Engineer: Which surface of the target, the thiol-disulfide oxidoreductase YkuV from Oceanobacillus, does this minibinder cover? Here are the sequences.

Target: MQIYDILPDLSKIKALPGSNRSLLLSSGRPVLVIFWSVSCSSCSNFLKQLAEVPEIKSKRVVPILIHIYLDREQVSLSEIKNKLNQLHFDAVSLDDIDDRLAAVFQFRYVPALYLFDKQERLRFKQSGKSSTNLIEQRLKRLLNEK

Starting binder: NEDGEPVIHLDLPFFVDEFPAIERATVQRVLEEFVREEPGARQTQPDAFELYGRQYERLMARLRAVEAAQ

Predicted starting complex, target first:
């Protein structure tokens, strides 16, 4: 996945139970795609911090969580749902069980974050966690673009 | 990187927008010089750069210094 690539079609990726796909359909807003795993020890705290970012919480940016499976792990949907409930992250959650999105995005490690502008072009990507201040600064810039 | 430092990829407009008092060509030249100097930093596309977290902070500090000198 390169800077300026178009957001892939997510409609064929299975939504996790209890997820509301209606949050996916908003042309004209930046999109924030986040790859995570229940087996990723640093993902939970990072996602909890991201959930409190005002631009994400207010839905001015469309957040999408994508669960991936690390190295032949067997993780039940119940475990994923329990972790999602603990995050309090109001976002669409998708299950990349077939590695279709992992193959396209080719992140090095999780958490991995991809920020698309209002025209669905990739403008920022990150592997690993960082300060939510940087992420919020990038969100604000994209919200102010025409 | 494998040491837990985030790997950050972003485009030239993000840097240009952060420093509106600096000309685009100057921002681009500073970024290109920075990645030549810094081990592991890369220009991945004409307008796109890959940095580690500490390198990003040093680049931002360099750009702030350029802005202050104008």
């Amino acid at each position: 996945m390169q800077i300026y690539d178009i957001l892939p079609d997510l409609s064929k990726i299975k939504a996790l139970p209890g997820s509301n796909r209606s949050l996916l359909l908003s042309s004209g807003r930046p999109v924030l795609v986040i790859f995570w795993s229940v087996s990723c020890s640093s993902c939970s705290n990072f996602l909890k911090q991201l959930a409190e970012v005002p631009e994400i919480k207010s839905k001015r940016v469309v957040p999408i969580l994508i669960h991936i499976y690390l190295d032949r792990e067997q993780v039940s949907l119940s475990e994923i749902k329990n972790k999602l409930n603990q995050l309090h992250f109001d976002a669409v959650s998708l299950d990349d069980i077939d590695d279709r999105l992992a193959a396209v995005f080719q992140f090095r490690y999780v958490p991995a974050l991809y920020l698309f502008d209002k025209q669905e072009r990739l403008r920022f990507k990150q592997s690993g966690k960082s300060s939510t201040n940087l992420i919020e600064q990038r969100l604000k810039r994209l919200l102010n673009e025409k | 990187n494998e040491d837990g430092e985030p790997v950050i990829h972003l485009d030239l407009p993000f840097f240009v927008d952060e420093f509106p008092a600096i000309e685009r060509a100057t921002v681009q030249r500073v970024l290109e010089e920075f990645v030549r100097e810094e081990p592991g930093a890369r220009q991945t596309q004409p307008d796109a750069f890959e940095l580690y977290g500490r390198q990003y902070e040093r680049l931002m500090a360099r750009l702030r210094a350029v802005e202050a000198a104008q």

Analyst: The site spans the strand from Arg123 to Ser127, the helix from Leu134 to Leu142, and nearby loops, including the one at the target's N-terminus. The starting binder has no reliable placement there. Every structure and every gain, loss or tie we discuss is a computational estimate, not a measurement.

Engineer: Judge the P6T mutant: does predicted binding drop?

Analyst: No, it climbs. With Pro6 in this binder loop, the complex is unresolved. Thr6 rests against the target's Gln126 and hydrogen-bonds to the backbone of Lys129. Threonine offers a hydroxyl and a freer backbone than proline, and either could help the loop settle. This mutant becomes the current lead.

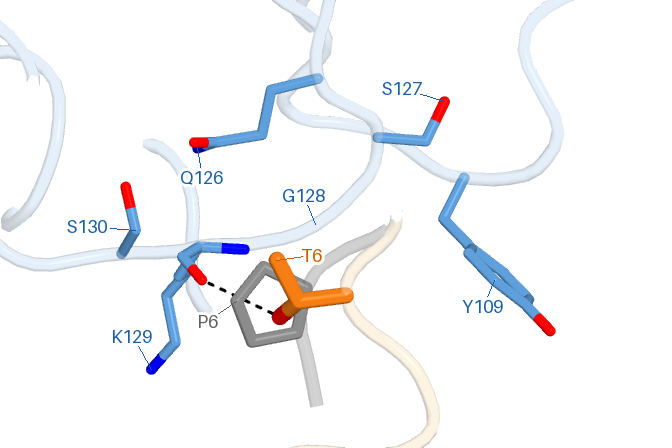
P6T near the target's Gln126 and Lys129, with the old side chain gray, the new one orange and target residues blue. Each close-up shows one of several predicted models, with close polar atoms joined by dashes; the text goes by what most predictions agree on, which may be fewer bonds.

Engineer: How would you describe the impact of D11E on binding?

Analyst: Strongly negative, most likely. Asp11, on the binder's first strand, lies against the target's Tyr4, hydrogen-bonds to it and forms a salt bridge with Arg123. With Glu11, no dependable pose emerges. The charge is the same, so the extra methylene probably carries the carboxylate out of register with its partners.

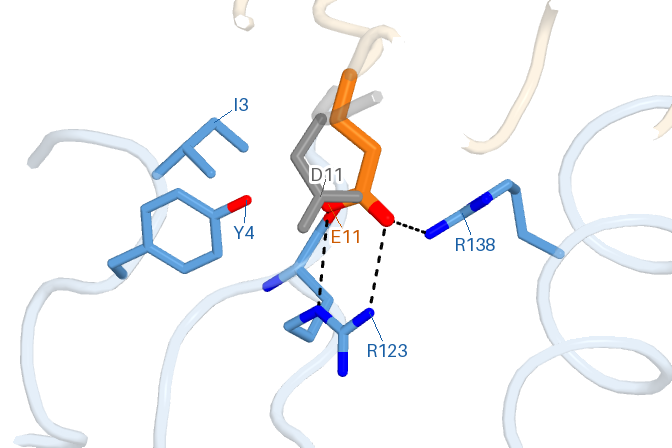
D11E with the target's Ile3, Tyr4, Arg123 and Arg138.

Engineer: Is D47G something I'd regret ordering, binding-wise?

Analyst: Probably; predicted binding gets much worse. The binder's loop residue Asp47 also touches and hydrogen-bonds to the target's Tyr4. Glycine has no side chain to do either and may loosen the loop, and the binder's placement becomes uncertain.

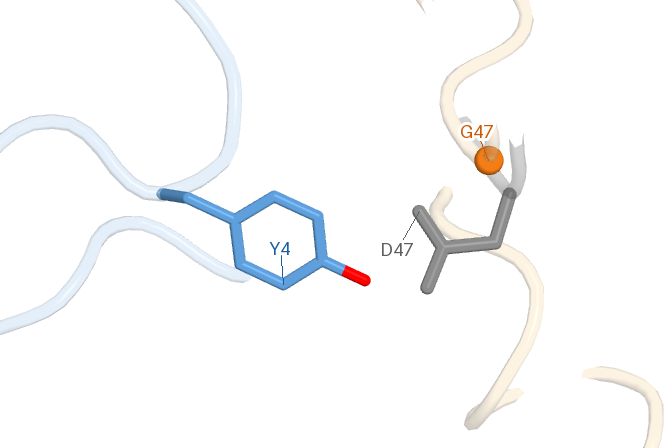
D47G beside the target's Tyr4.

Engineer: Up, down, or flat: binding after Q45W?

Analyst: Down, in the prediction. Gln45, on the binder's second strand, hydrogen-bonds to the backbone of the target's Ile3 and leans on Tyr4. The tryptophan mutant has no trustworthy pose, perhaps because a large, rigid ring fits poorly where a slender amide sat.

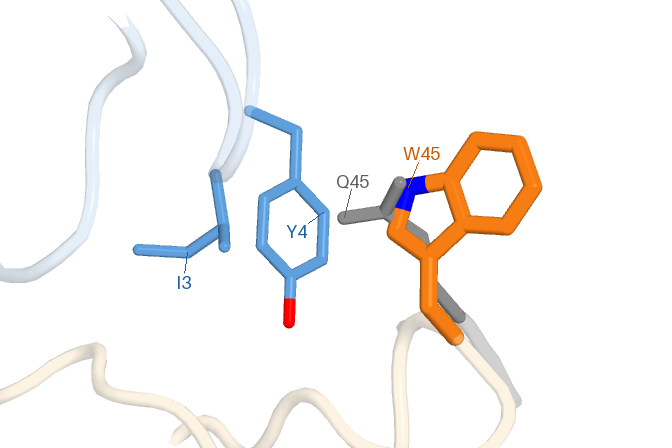
Q45W with the target's Ile3 and Tyr4.

Engineer: Is the D47F mutant predicted to bind the target more strongly?

Analyst: No, it appears to bind far more weakly. Phenylalanine could in principle stack with the target's Tyr4, but it cannot replace aspartate's hydrogen bond, and the complex is unresolved. Simply filling the space seems insufficient.

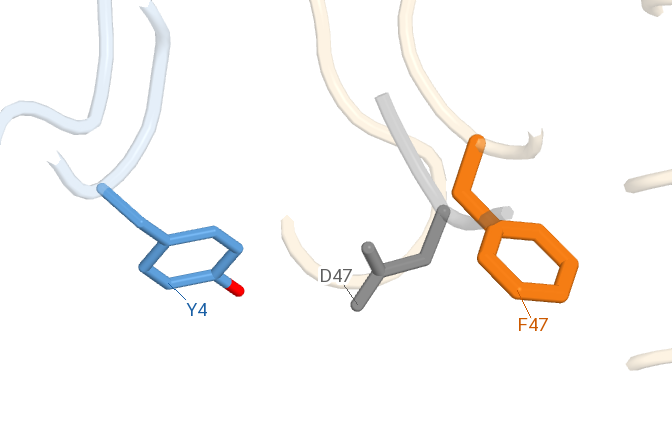
D47F next to the target's Tyr4.

Engineer: Judge D47K: does predicted binding drop?

Analyst: Yes, it drops steeply, again without a credible pose. Lysine is long, positive and a hydrogen-bond donor. Taken with glycine and phenylalanine, it suggests that the target's Tyr4 favors a short acceptor at binder position 47.

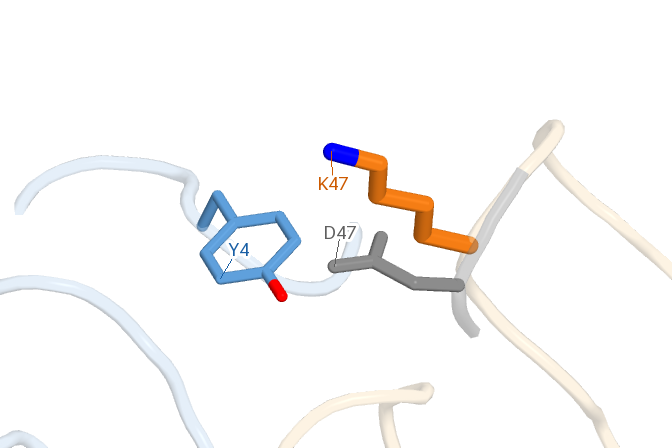
D47K alongside the target's Tyr4.

Engineer: What impact would you expect from V7I?

Analyst: Positive, most likely. Val7, on the binder's first strand, makes a backbone-to-backbone hydrogen bond with the target's Ser127. Ile7 keeps it and also reaches Arg108. Isoleucine retains the branching that suits a strand, and its extra carbon plausibly finds the nonpolar part of the arginine. The edit joins P6T in the current lead.

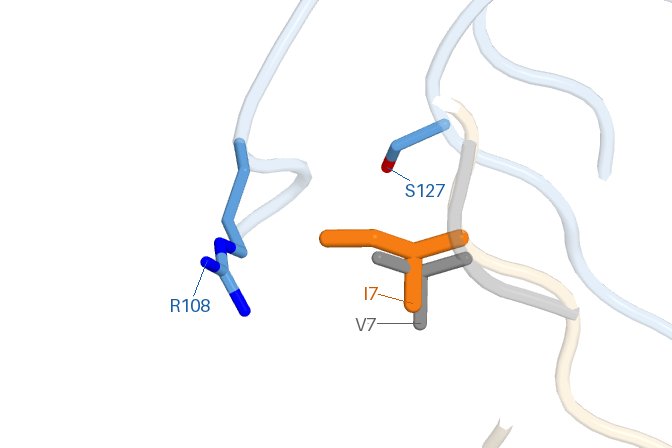
V7I with the target's Arg108 and Ser127.

Engineer: Would I regret ordering E5G?

Analyst: Probably; predicted binding falls sharply. Glu5, in the binder's opening loop, only grazes the target's Tyr109 and Ser127, yet the glycine mutant cannot be placed reliably. Such light contacts don't explain the loss, though added loop flexibility might.

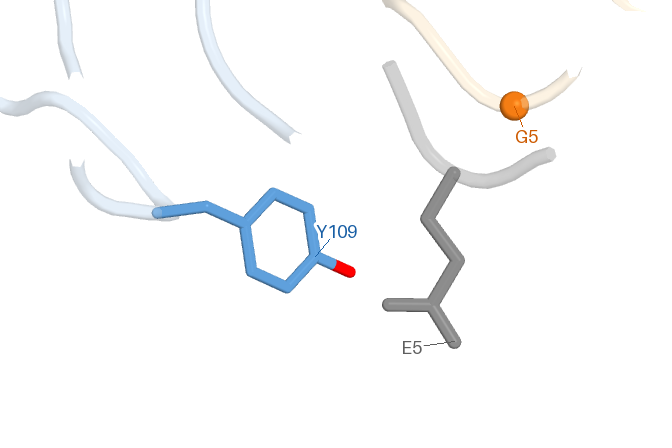
E5G near the target's Tyr109.

Engineer: Up, down, or flat: binding after D3F?

Analyst: Up, by a large predicted margin. Asp3, in the same loop, just brushes the target's Lys129. Phe3 instead settles against Ser130 and Leu134, and the binder's Leu10 gains contact with Arg138. Covering an exposed leucine with an aromatic ring is a likely source of the gain. The current lead takes on D3F.

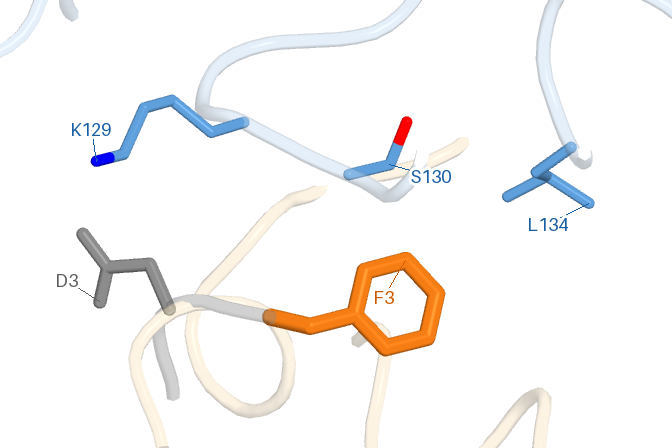
D3F with the target's Lys129, Ser130 and Leu134.

Engineer: With Phe3 in place, is E5G predicted to bind more strongly?

Analyst: No, it appears to bind far more weakly here too. In the current lead, the backbone of Glu5 hydrogen-bonds to the target's Tyr109; with glycine, the pose is again uncertain. Glycine still has the backbone atoms for that bond, so both results may reflect a loop too floppy to hold its shape.

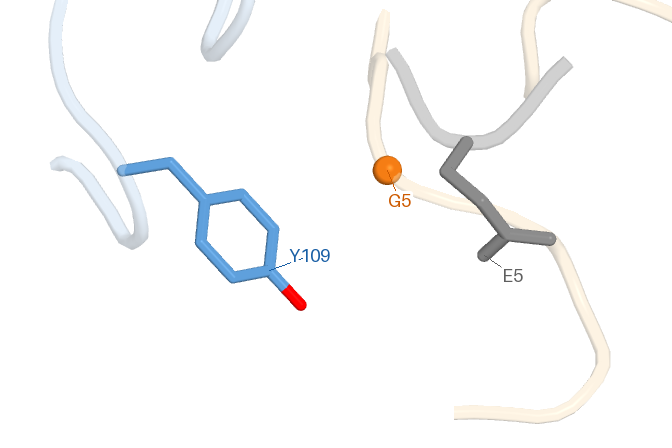
E5G in the Phe3 background, beside the target's Tyr109.

Engineer: Judge E2F: does predicted binding drop?

Analyst: Yes, it drops a long way. The binder's loop residue Glu2 forms a salt bridge with the target's Lys129, whereas Phe2 hardly meets that lysine. The backbone hydrogen bond from Glu5 to Tyr109 also disappears. The charge pair may help position this whole loop, a job an uncharged ring does poorly.

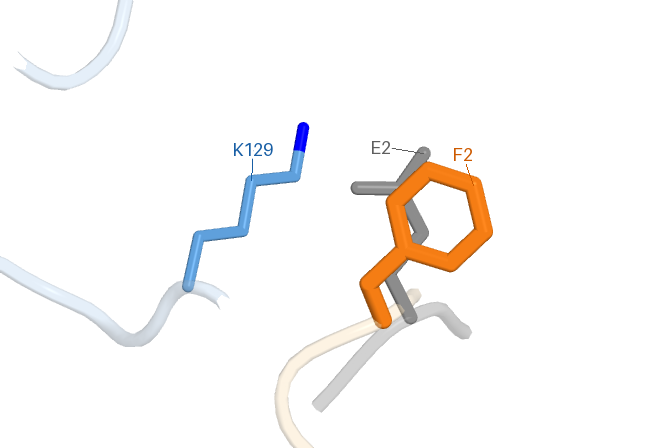
E2F next to the target's Lys129.

Engineer: How would you describe the impact of F14W?

Analyst: Very negative, most likely. Phe14, on the binder's first helix, nestles among the target's Arg123, Phe124, Arg138, Arg141 and Leu142, bridging strand and helix. Trp14 touches only the helix, at Leu134, Gln137, Arg138 and Arg141, with a backbone hydrogen bond to Arg141.

The binder's Glu18 takes over the Arg141 salt bridge from Asp17, while its Leu10 loses contact with Arg138 and its Tyr56 loses a hydrogen bond to that arginine. I infer that the larger ring outgrows the pocket and shifts the interface.

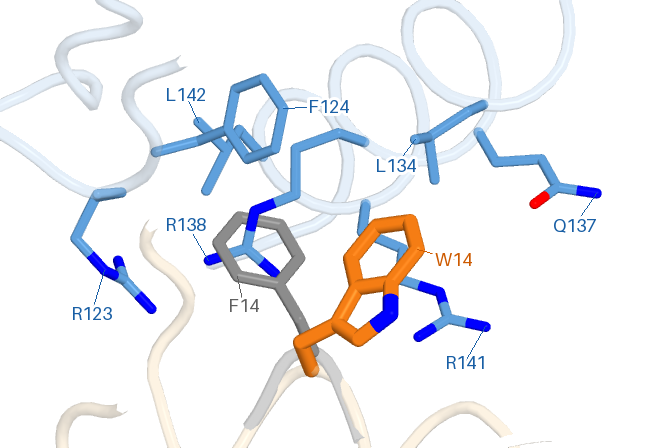
F14W among the target's Arg123, Phe124, Leu134, Gln137, Arg138, Arg141 and Leu142.

Engineer: Is P13A an order I'd regret?

Analyst: Not really; predicted binding is about the same. Proline and alanine at this spot in the binder's first helix both merely skim the target's Arg123 and Arg141, which may explain the tolerance. The binder's Asp11 gains a backbone hydrogen bond with Arg123, to no clear benefit. The current lead keeps Pro13.

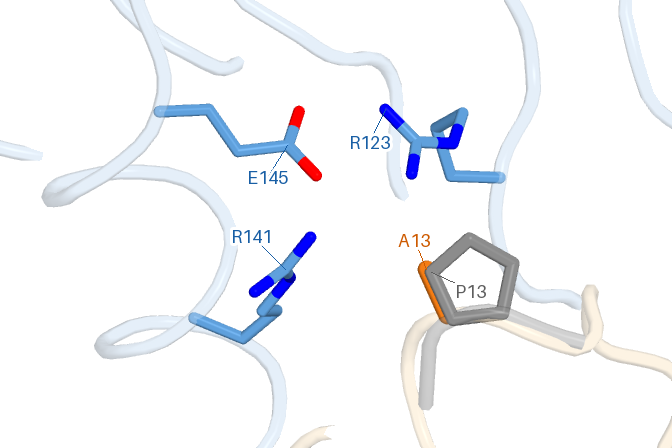
P13A with the target's Arg123, Arg141 and Glu145.

Engineer: Up, down, or flat after H9E?

Analyst: Up, as modelled. His9, on the binder's first strand, contacts the target's Ile3 and Lys125 and pairs with the Lys125 backbone. Glu9 preserves all that and adds a salt bridge to the lysine, which probably drives the gain. The binder's Gln45 loses its hydrogen bond and packing with Ile3, so those seem dispensable here. H9E enters the current lead.

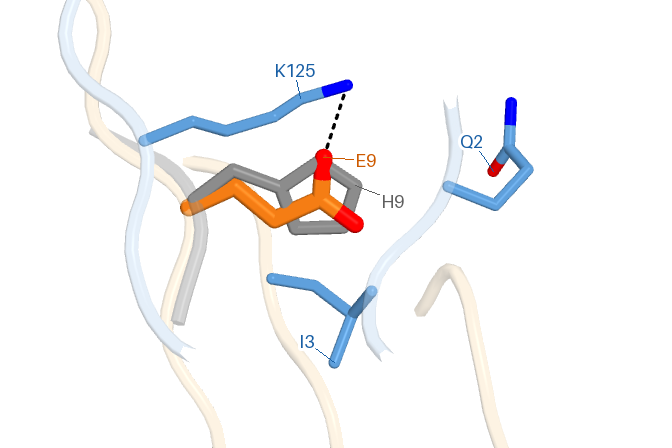
H9E with the target's Gln2, Ile3 and Lys125.

Engineer: Is the I8Y mutant predicted to bind more strongly?

Analyst: No, it appears to bind more weakly. Ile8, on the binder's first strand, sits against the target's Phe124 and Gln126. Tyr8 keeps both and extends to Ser130, and Asp11 gains a backbone bond with Arg123. However, the binder's Phe3 comes away from Ser130 and Leu134, and its Leu10 from Arg138. The tyrosine seems to compete for space that Phe3 uses better.

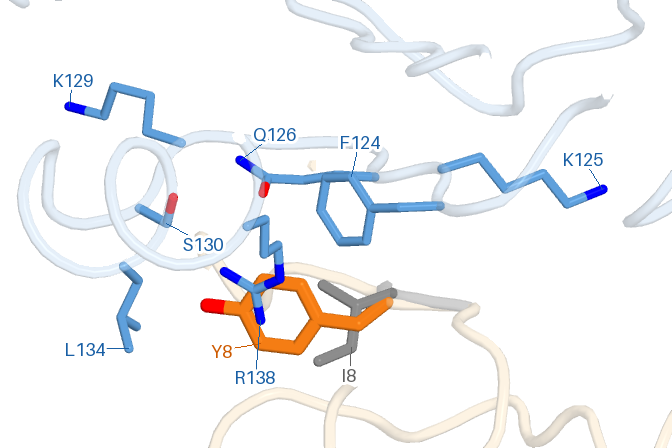
I8Y with the target's Phe124, Gln126, Ser130, Leu134 and Arg138.

Engineer: Judge A48L: does predicted binding drop?

Analyst: Yes, it drops heavily. Ala48, on the binder's third strand, fits against the target's Ile3, and with leucine no convincing pose remains. Both side chains are nonpolar, so lack of room is the likely problem.

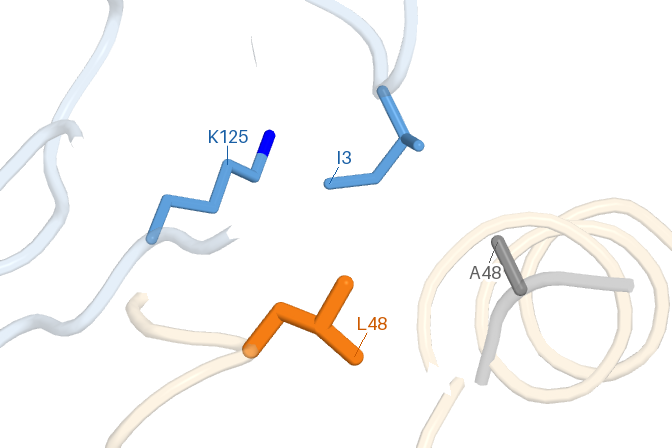
A48L laid onto the earlier design's pose, with the target's Ile3 and Lys125.

Engineer: Which design comes out best overall?

Analyst: The current lead, P6T+V7I+D3F+H9E. Its predicted binding is far better than the starting binder's, and its interface is modelled with confidence.

Final binder: NEFGETIIELDLPFFVDEFPAIERATVQRVLEEFVREEPGARQTQPDAFELYGRQYERLMARLRAVEAAQ

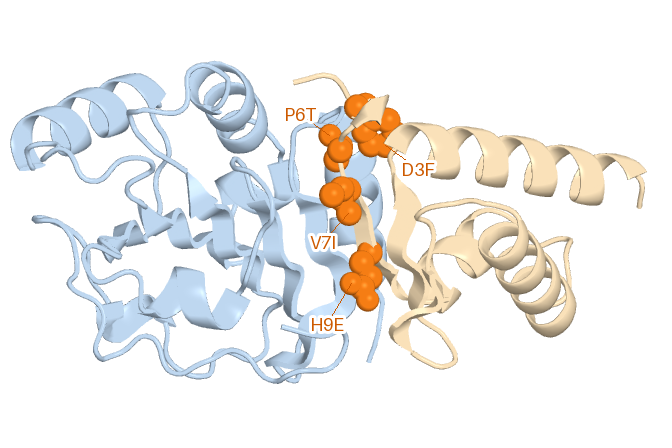
The whole final complex, with the target pale blue, the binder pale orange and the side chains that differ from the start as orange spheres.

Engineer: So what does this target want from a binder?

Analyst: The predictions favor a strand that pairs with the target's backbone at Lys125 and Ser127. Along it, the binder does best with isoleucine at 7 against Arg108 and Tyr109, isoleucine at 8 and leucine at 10 against Phe124, and glutamate at 9 for Lys125. Just before the strand, Thr6 bonds to the Lys129 backbone and Phe3 covers Leu134.

Toward the target's helix, they favor a ring the size of phenylalanine at binder position 14, with Asp17 meeting Arg141 and Tyr56 bonding to Arg138, though those last two are never edited. At the target's N-terminus, they favor short aspartates at binder positions 11 and 47 for Tyr4, with Asp11 also reaching Arg123, and a small alanine at 48 against Ile3.

They disfavor extra bulk at binder positions 8, 14, 45 and 48, a longer acid at 11, and glycine, phenylalanine or lysine at 47. They also disfavor glycine at 5 and phenylalanine at 2, even though neither glutamate there is a prominent contact in the final model.